User: The target is a DUF433 domain-containing protein from Pseudomonadota.

Target sequence: MTDWTTCAAVERNPRKISGAWAFTGTRVPVYALFENLESGATVSDFLEWYPEVQDWQVMAVLKHEAEYFKTPDGE

Starting nanobody, numbered sequentially along the chain: EVQLVESGGGLVQAGGSLRLSCAASGFTSNFLIDGWYRQAPGKQRVVVASILINGITDYPDSVKGRFTISRDNAKNTVYLQMNSLKPEDTAVYYCAKLSLTGSGKKHWGQGTQVTVSS

Folding the sequences together gives this model.
């Protein structure tokens, strides 16, 4: 499970979006990015559909997942 | 169920090349990250190549410039081109794919052996 606490592009507030991780300064949950991309949308599509999300935030989230992917599965 | 099948492994002399393939079946969506890992006897499984859904690639220094990951989405296949092979590259190679939708887990193939003789 990805640890988002070190990613500046996202934030969590227990009183918003049921405590889901969201792009900082927005109400857009990070999982919306993954659902859209894995369903065939591009990053450009996502940014058009969620204009409050900035390009650098999406890139930071993807790079964060890339670092998590490198880590061998824990026991 | 997602099934990943690696192929292209085998025995090769040092300095040679191999191209590994990872064919995927049993899915209807894209994966966020595709990658290749290797595991030498008695060692931990380590990543040797990754490619993000937006096309960005990454490699550890030990293989950078020698290994190239690529993806053919039309064939649901991911490749690892391995050039200038060294005996230290001897390992079982696994493809892996990460999806964060659904179960949110990494999927693994069964592995293909690569042996580089001196």
């Amino acid at each position: 499970m990805t640890d988002w606490t070190t990613c500046a592009a996202v934030e969590r507030n227990p009183r918003k979006i049921s405590g889901a991780w969201a792009f900082t300064g927005t109400r857009v949950p990070v999982y919306a990015l993954f659902e859209n991309l894995e369903s065939g949308a591009t990053v450009s599509d996502f940014l058009e559909w969620y204009p409050e999300v900035q390009d650098w935030q999406v890139m930071a989230v993807l790079k964060h997942e890339a670092e998590y992917f490198k880590t061998p599965d824990g026991e | 169920e997602v099934q990943l099948v690696e192929s292209g492994g085998g025995l090769v002399q040092a300095g040679g090349s191999l191209r590994l393939s990872c064919a995927a079946s049993g899915f209807t969506s894209n994966f966020l990250i595709d990658g290749w890992y290797r595991q030498a006897p008695g060692k931990q499984r380590v990543v040797v190549a990754s490619i993000l859904i937006n096309g960005i690639t990454d490699y550890p220094d030990s293989v950078k410039g020698r290994f190239t990951i690529s993806r053919d989405n039309a064939k649901n296949t991911v490749y690892l081109q391995m050039n200038s092979l060294k005996p230290e590259d001897t390992a079982v190679y696994y493809c892996a794919k990460l999806s964060l939708t659904g179960s949110g887990k990494k999927h693994w193939g069964q592995g293909t052996q690569v042996t580089v003789s001196s």

All structures and binding effects here are computed, not measured.

What do the nanobody replacements N54Y, D58S, S99G and T101P do?

Expert: This variant ranks far worse, with no reliable binding pose. It removes binder Asp58's salt bridge to target Lys70, along with the Ser99 and Thr101 hydroxyls in CDR3 that hydrogen-bond to target Glu38. Any of these losses could contribute.

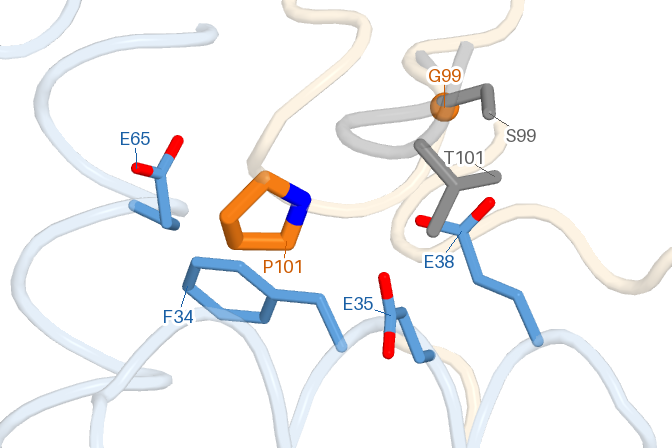
T101P and S99G overlaid on the earlier pose near target Phe34 and Glu38, with old side chains gray, new ones orange and target residues blue. These views use one predicted model apiece and draw its polar contacts as dashes; a bond that most other predictions lack is treated as absent in the text.

User: What about G35R?

Expert: It is predicted to bind far worse. Gly35 in CDR1 grazes target Phe69, and the variant has no dependable pose, which suggests there is too little room for a long, charged side chain.

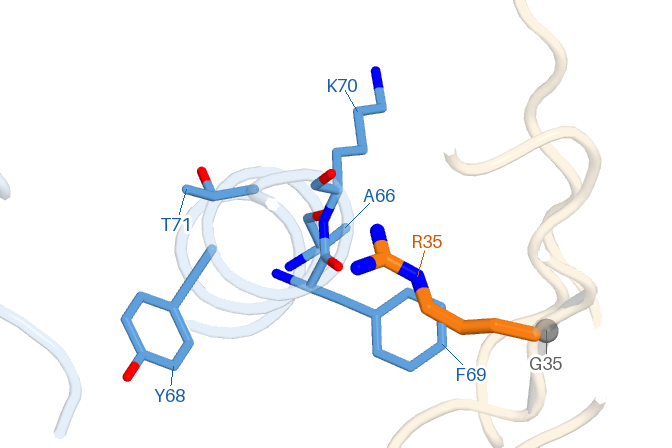
G35R overlaid on the earlier pose near target Tyr68, Phe69 and Lys70.

User: And G102Y?

Expert: This ranks better and becomes the working design. The CDR3 glycine has no stable contact, and tyrosine only brushes target Glu38. The benefit may be indirect, since that glutamate gains packing from binder Leu32 and a hydrogen bond from binder Thr101's backbone.

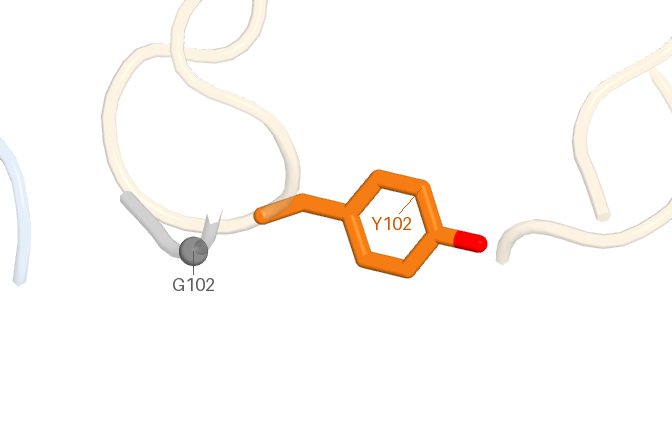
G102Y, with no target residue near enough to show.

User: How does D34I fare?

Expert: The predicted effect is strongly negative. Both side chains merely skim target Phe69, but binder Asn30 loses its backbone hydrogen bond to target Glu38, and framework Tyr37 loses target Lys70 and Pro72. The replacement may shift how the nanobody sits.

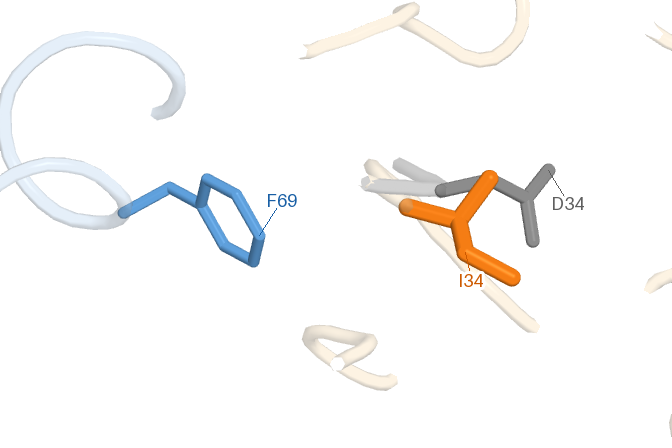
D34I beside target Phe69.

User: What happens with L100R and K106L?

Expert: The pair ranks far worse, and its placement is uncertain. In the working design, binder Leu100 lies against target Phe34 and Glu65, while binder Lys106 hydrogen-bonds to the target backbone at Phe69 and Thr71. Arginine puts charge into the first contact, and a leucine side chain cannot make the second.

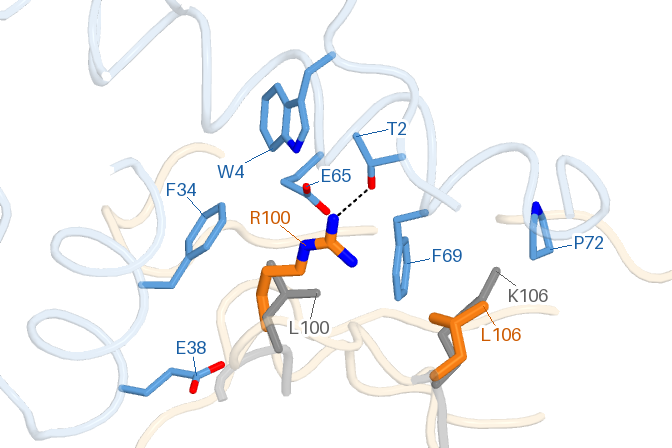
K106L and L100R near target Phe34, Glu38 and Phe69.

User: And L32E, I33F, I53Y and L98R?

Expert: Predicted binding is far worse, without a trustworthy pose. The original aliphatic side chains together cover target Phe34, Leu37, Ala66 and Phe69. Added charge or bulk may disrupt that packing, but no single replacement can be blamed.

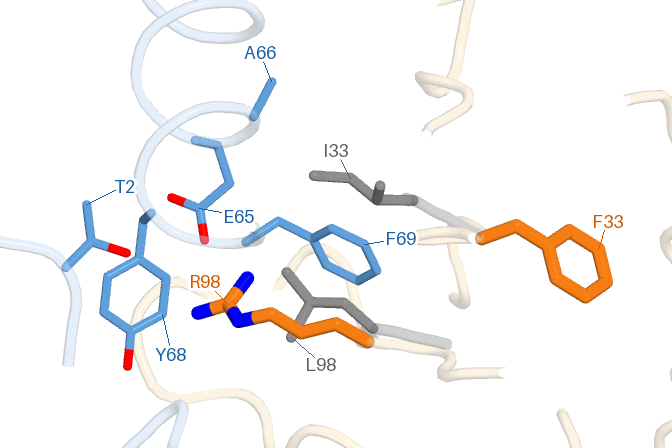
I33F and L98R overlaid on the earlier pose near target Glu65 and Phe69.

User: What does L52H do?

Expert: It ranks far worse and yields no convincing complex. Leu52 in CDR2 rests on Leu62 and Ala66 of a target helix, a nonpolar patch that probably suits leucine better than a polar ring.

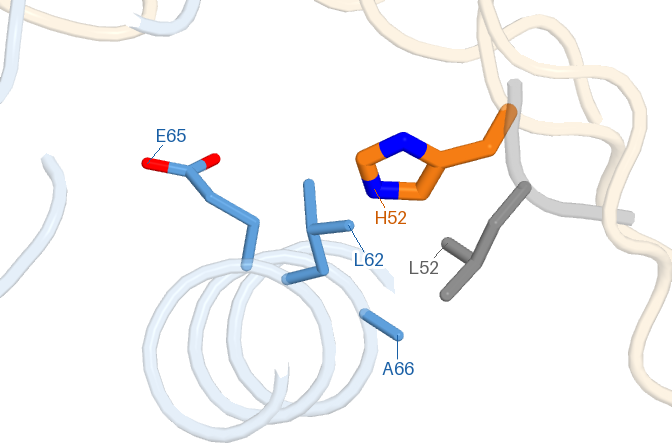
L52H beside target Leu62, Glu65 and Ala66.

User: How about S50Y, D58Y, L98I and K106H?

Expert: The predicted effect is negative. Both tyrosines touch target Lys70, but the salt bridge to it is gone. Binder Ile98 and His106 still meet target Phe69, though histidine lacks lysine's hydrogen bonds to the target backbone. The new packing apparently does not cover these losses.

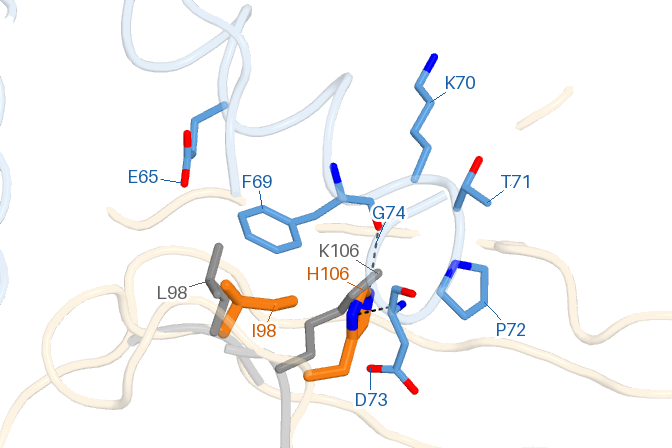
K106H and L98I near target Phe69 and Pro72.

User: And A96T with K106Y?

Expert: This is predicted to bind far worse, with no clear pose. Binder Ala96 sits against target Phe69, where threonine may be crowded, and the hydrogen-bonding binder Lys106 is again removed. Either could be responsible.

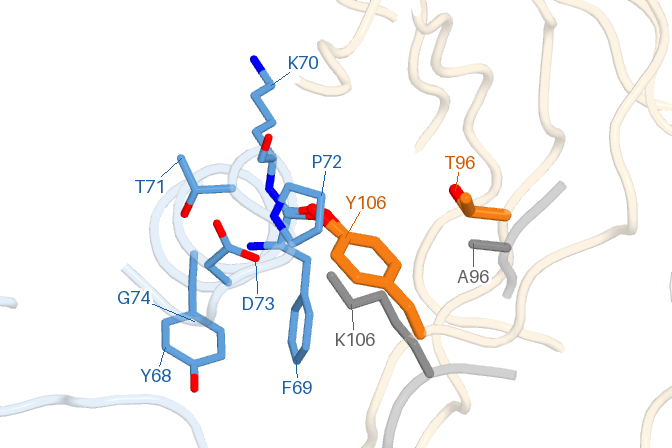
K106Y and A96T near target Phe69, Thr71 and Pro72.

User: What about D34L?

Expert: It ranks worse. Leucine, like aspartate, only grazes target Phe69, and framework Tyr37 again loses target Lys70 and Pro72. Together with D34I, this suggests that hydrophobic side chains suit the position poorly.

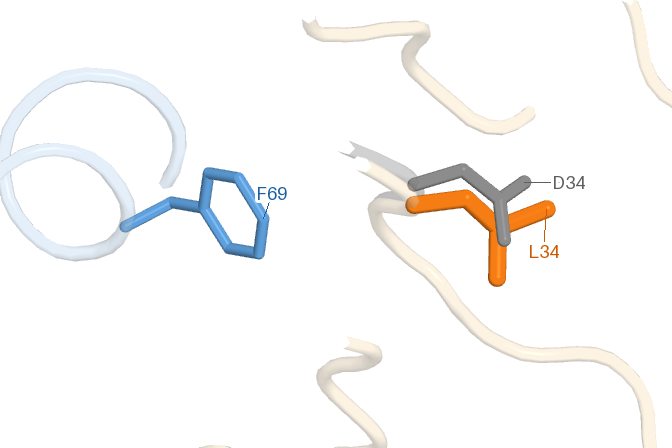
D34L beside target Phe69.

User: What do L100I and S103D do?

Expert: The predicted effect is positive, and both join the working design. Binder Ile100 trades target Glu65 for Tyr31, keeping the contact with target Phe34 and its backbone hydrogen bond to target Glu38. Binder residue 103 has no steady partner before or after. Packing against the aromatic rings may help, though the replacements are not separated.

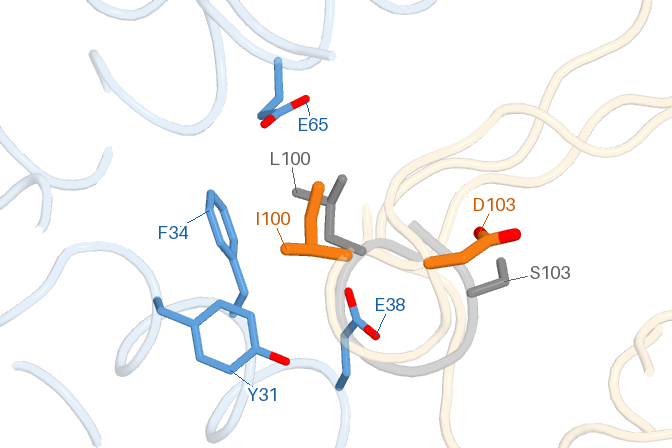
L100I and S103D with target Tyr31, Phe34 and Glu38.

User: And I33V, I100L, Y102G and K105E?

Expert: The variant ranks far worse. The shorter binder Val33 keeps target Phe69 but no longer reaches Glu65 or Ala66. Two adopted CDR3 replacements are also reversed, while binder residue 105 has no stable contact either way.

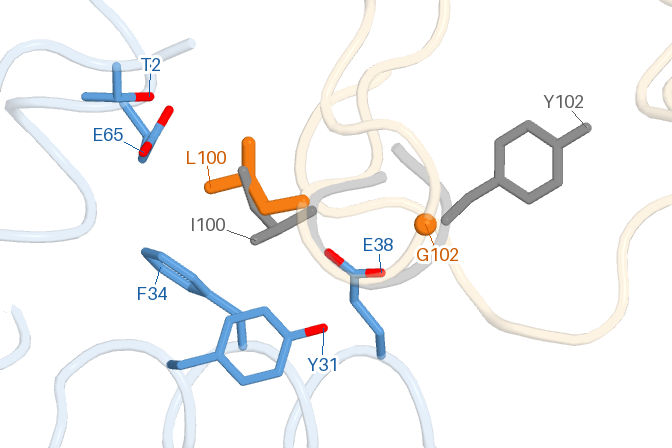
I100L and Y102G with target Tyr31, Phe34 and Glu38.

User: How do D34E, S50M, L98R and T101S fare?

Expert: They are predicted to bind better, and all four enter the working design. Binder Met50 packs against target Ala66, Phe69 and Lys70, where serine makes only glancing contact. Binder Arg98 keeps target Phe69 and adds a salt bridge to Glu65. Binder residue 34 stays acidic, while Ser101 gives up threonine's hydrogen bonds to target Glu38.

Binder Tyr102 now hydrogen-bonds to target Trp4 and also lies against target Val30, Tyr31 and Phe34. The gain belongs to the set as a whole.

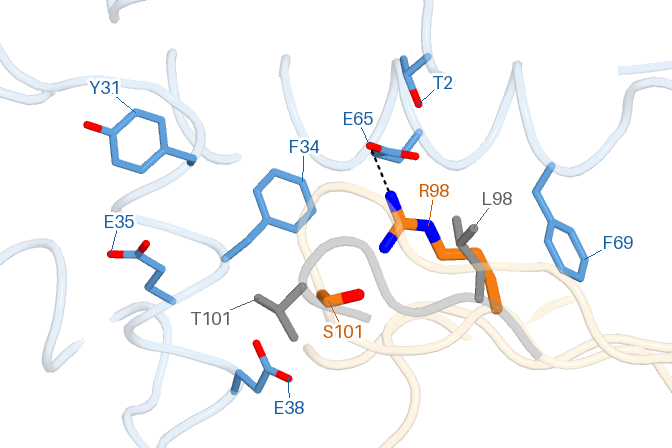
T101S and L98R near target Glu38, Glu65 and Phe69.

User: What about G35I, D58Y, Y102W and K106Y?

Expert: This ranks worse. Binder Ile35 packs against target Phe69, but binder Ile33 and Met50 lose that ring. Binder Trp102 keeps tyrosine's packing without its hydrogen bond. The salt bridge to target Lys70 and binder Lys106's bonds to the target backbone also disappear, so lost polar contacts are a plausible cause.

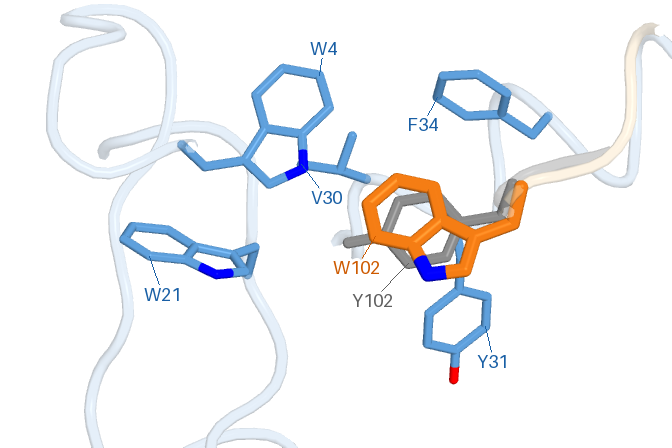
Y102W among target Trp4, Val30, Tyr31 and Phe34.

User: And I33V with Y102G?

Expert: The predicted effect is strongly negative. Valine again loses target Glu65 and Ala66, and glycine leaves the patch around target Trp4 and Phe34 without its tyrosine. Both changes shrink the packing surface, and their shares are unclear.

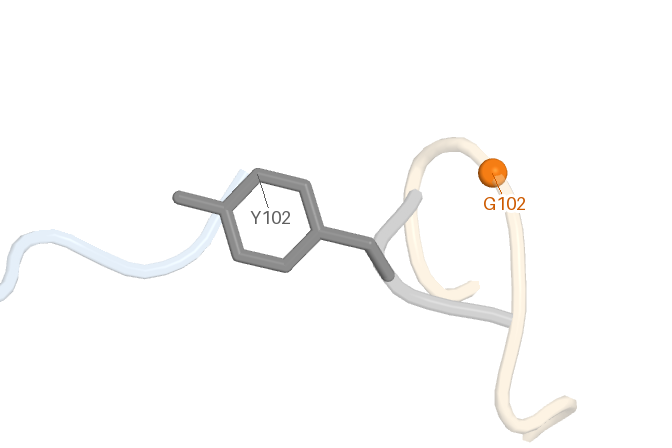
Y102G, with the old binder overlaid on the new pose and no target residue near enough to show.

User: What happens with L32V, N54F, A96L and D103Y?

Expert: They rank far worse, leaving the pose unresolved. In the working design, binder Leu32 meets target Phe34 and Glu65, Asn54 skims target Met59 and Leu62, and Asp103 touches target Met1. Enlarging binder Ala96 might crowd target Phe69, but that is only one possibility.

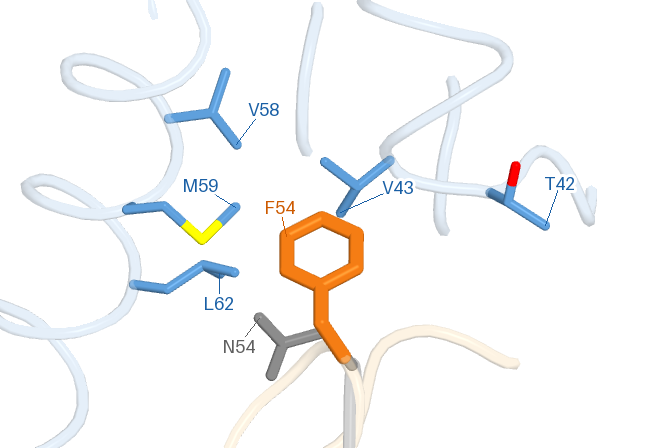
N54F overlaid on the earlier pose near target Val43, Met59 and Leu62.

User: And K97L, R98L, S101K and Y102W?

Expert: Predicted binding is far worse. Binder Lys101 gains a salt bridge to target Glu38, and Trp102 reaches target Trp21. However, the bridge to target Glu65 and the hydrogen bond to target Trp4 vanish, and binder Leu52 leaves its nonpolar patch. These losses seem to outweigh the gains.

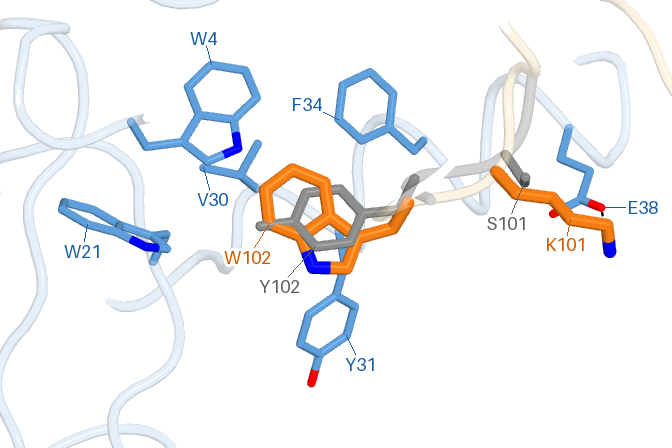
Y102W and S101K near target Trp4, Trp21 and Glu38.

User: How about I33F, R98E, I100Y and Y102I?

Expert: This variant ranks far worse. Binder Glu98 puts a negative charge beside target Glu65, probably turning attraction into repulsion, and binder Ile102 loses tyrosine's contacts. Binder Phe33 keeps the same partners, while Tyr100 shifts toward target Tyr31, Phe34 and Glu35.

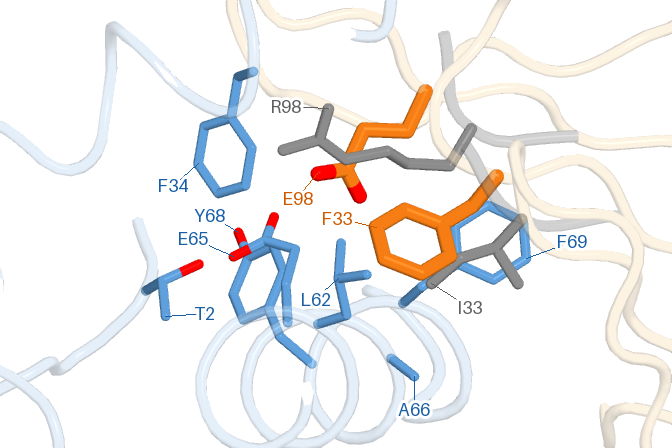
I33F and R98E near target Glu65, Ala66 and Phe69.

User: Which design is best overall, and what does this target want?

Expert: The working design with D34E, S50M, L98R, L100I, T101S, G102Y and S103D is the best. It ranks far better than the start and has a confidently predicted interface.

Final sequence: EVQLVESGGGLVQAGGSLRLSCAASGFTSNFLIEGWYRQAPGKQRVVVAMILINGITDYPDSVKGRFTISRDNAKNTVYLQMNSLKPEDTAVYYCAKRSISYDGKKHWGQGTQVTVSS

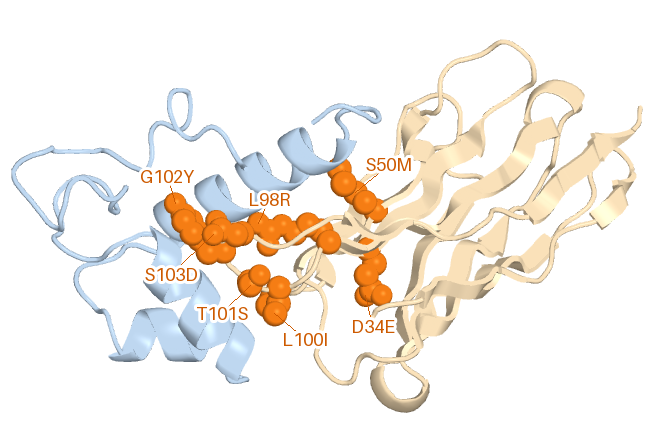
The final complex, with the target pale blue, the binder pale orange and side chains that differ from the start as orange spheres.

The predictions favor enclosing target Phe69 with binder Ile33, Tyr37, Met50, Ala96, Arg98 and Lys106. Aliphatic side chains extend the interface: binder Leu52 on target Leu62 and Ala66, binder Leu32 on target Phe34, and binder Ile100 on target Leu37.

They also favor matched polar partners: binder Arg98 with target Glu65, binder Asp58 with target Lys70, and binder Tyr37 and Lys106 with the target backbone. Binder Tyr102 supplies both aromatic packing and a hydrogen bond at target Trp4.

In the binder, single replacements argue against arginine at 35, histidine at 52, and leucine or isoleucine in place of the acid at 34. Combined replacements suggest, less firmly, that it is best to avoid enlarging Ala96, resizing Ile33, or exchanging Asp58, Tyr102 or Lys106 for side chains that lose their polar contacts.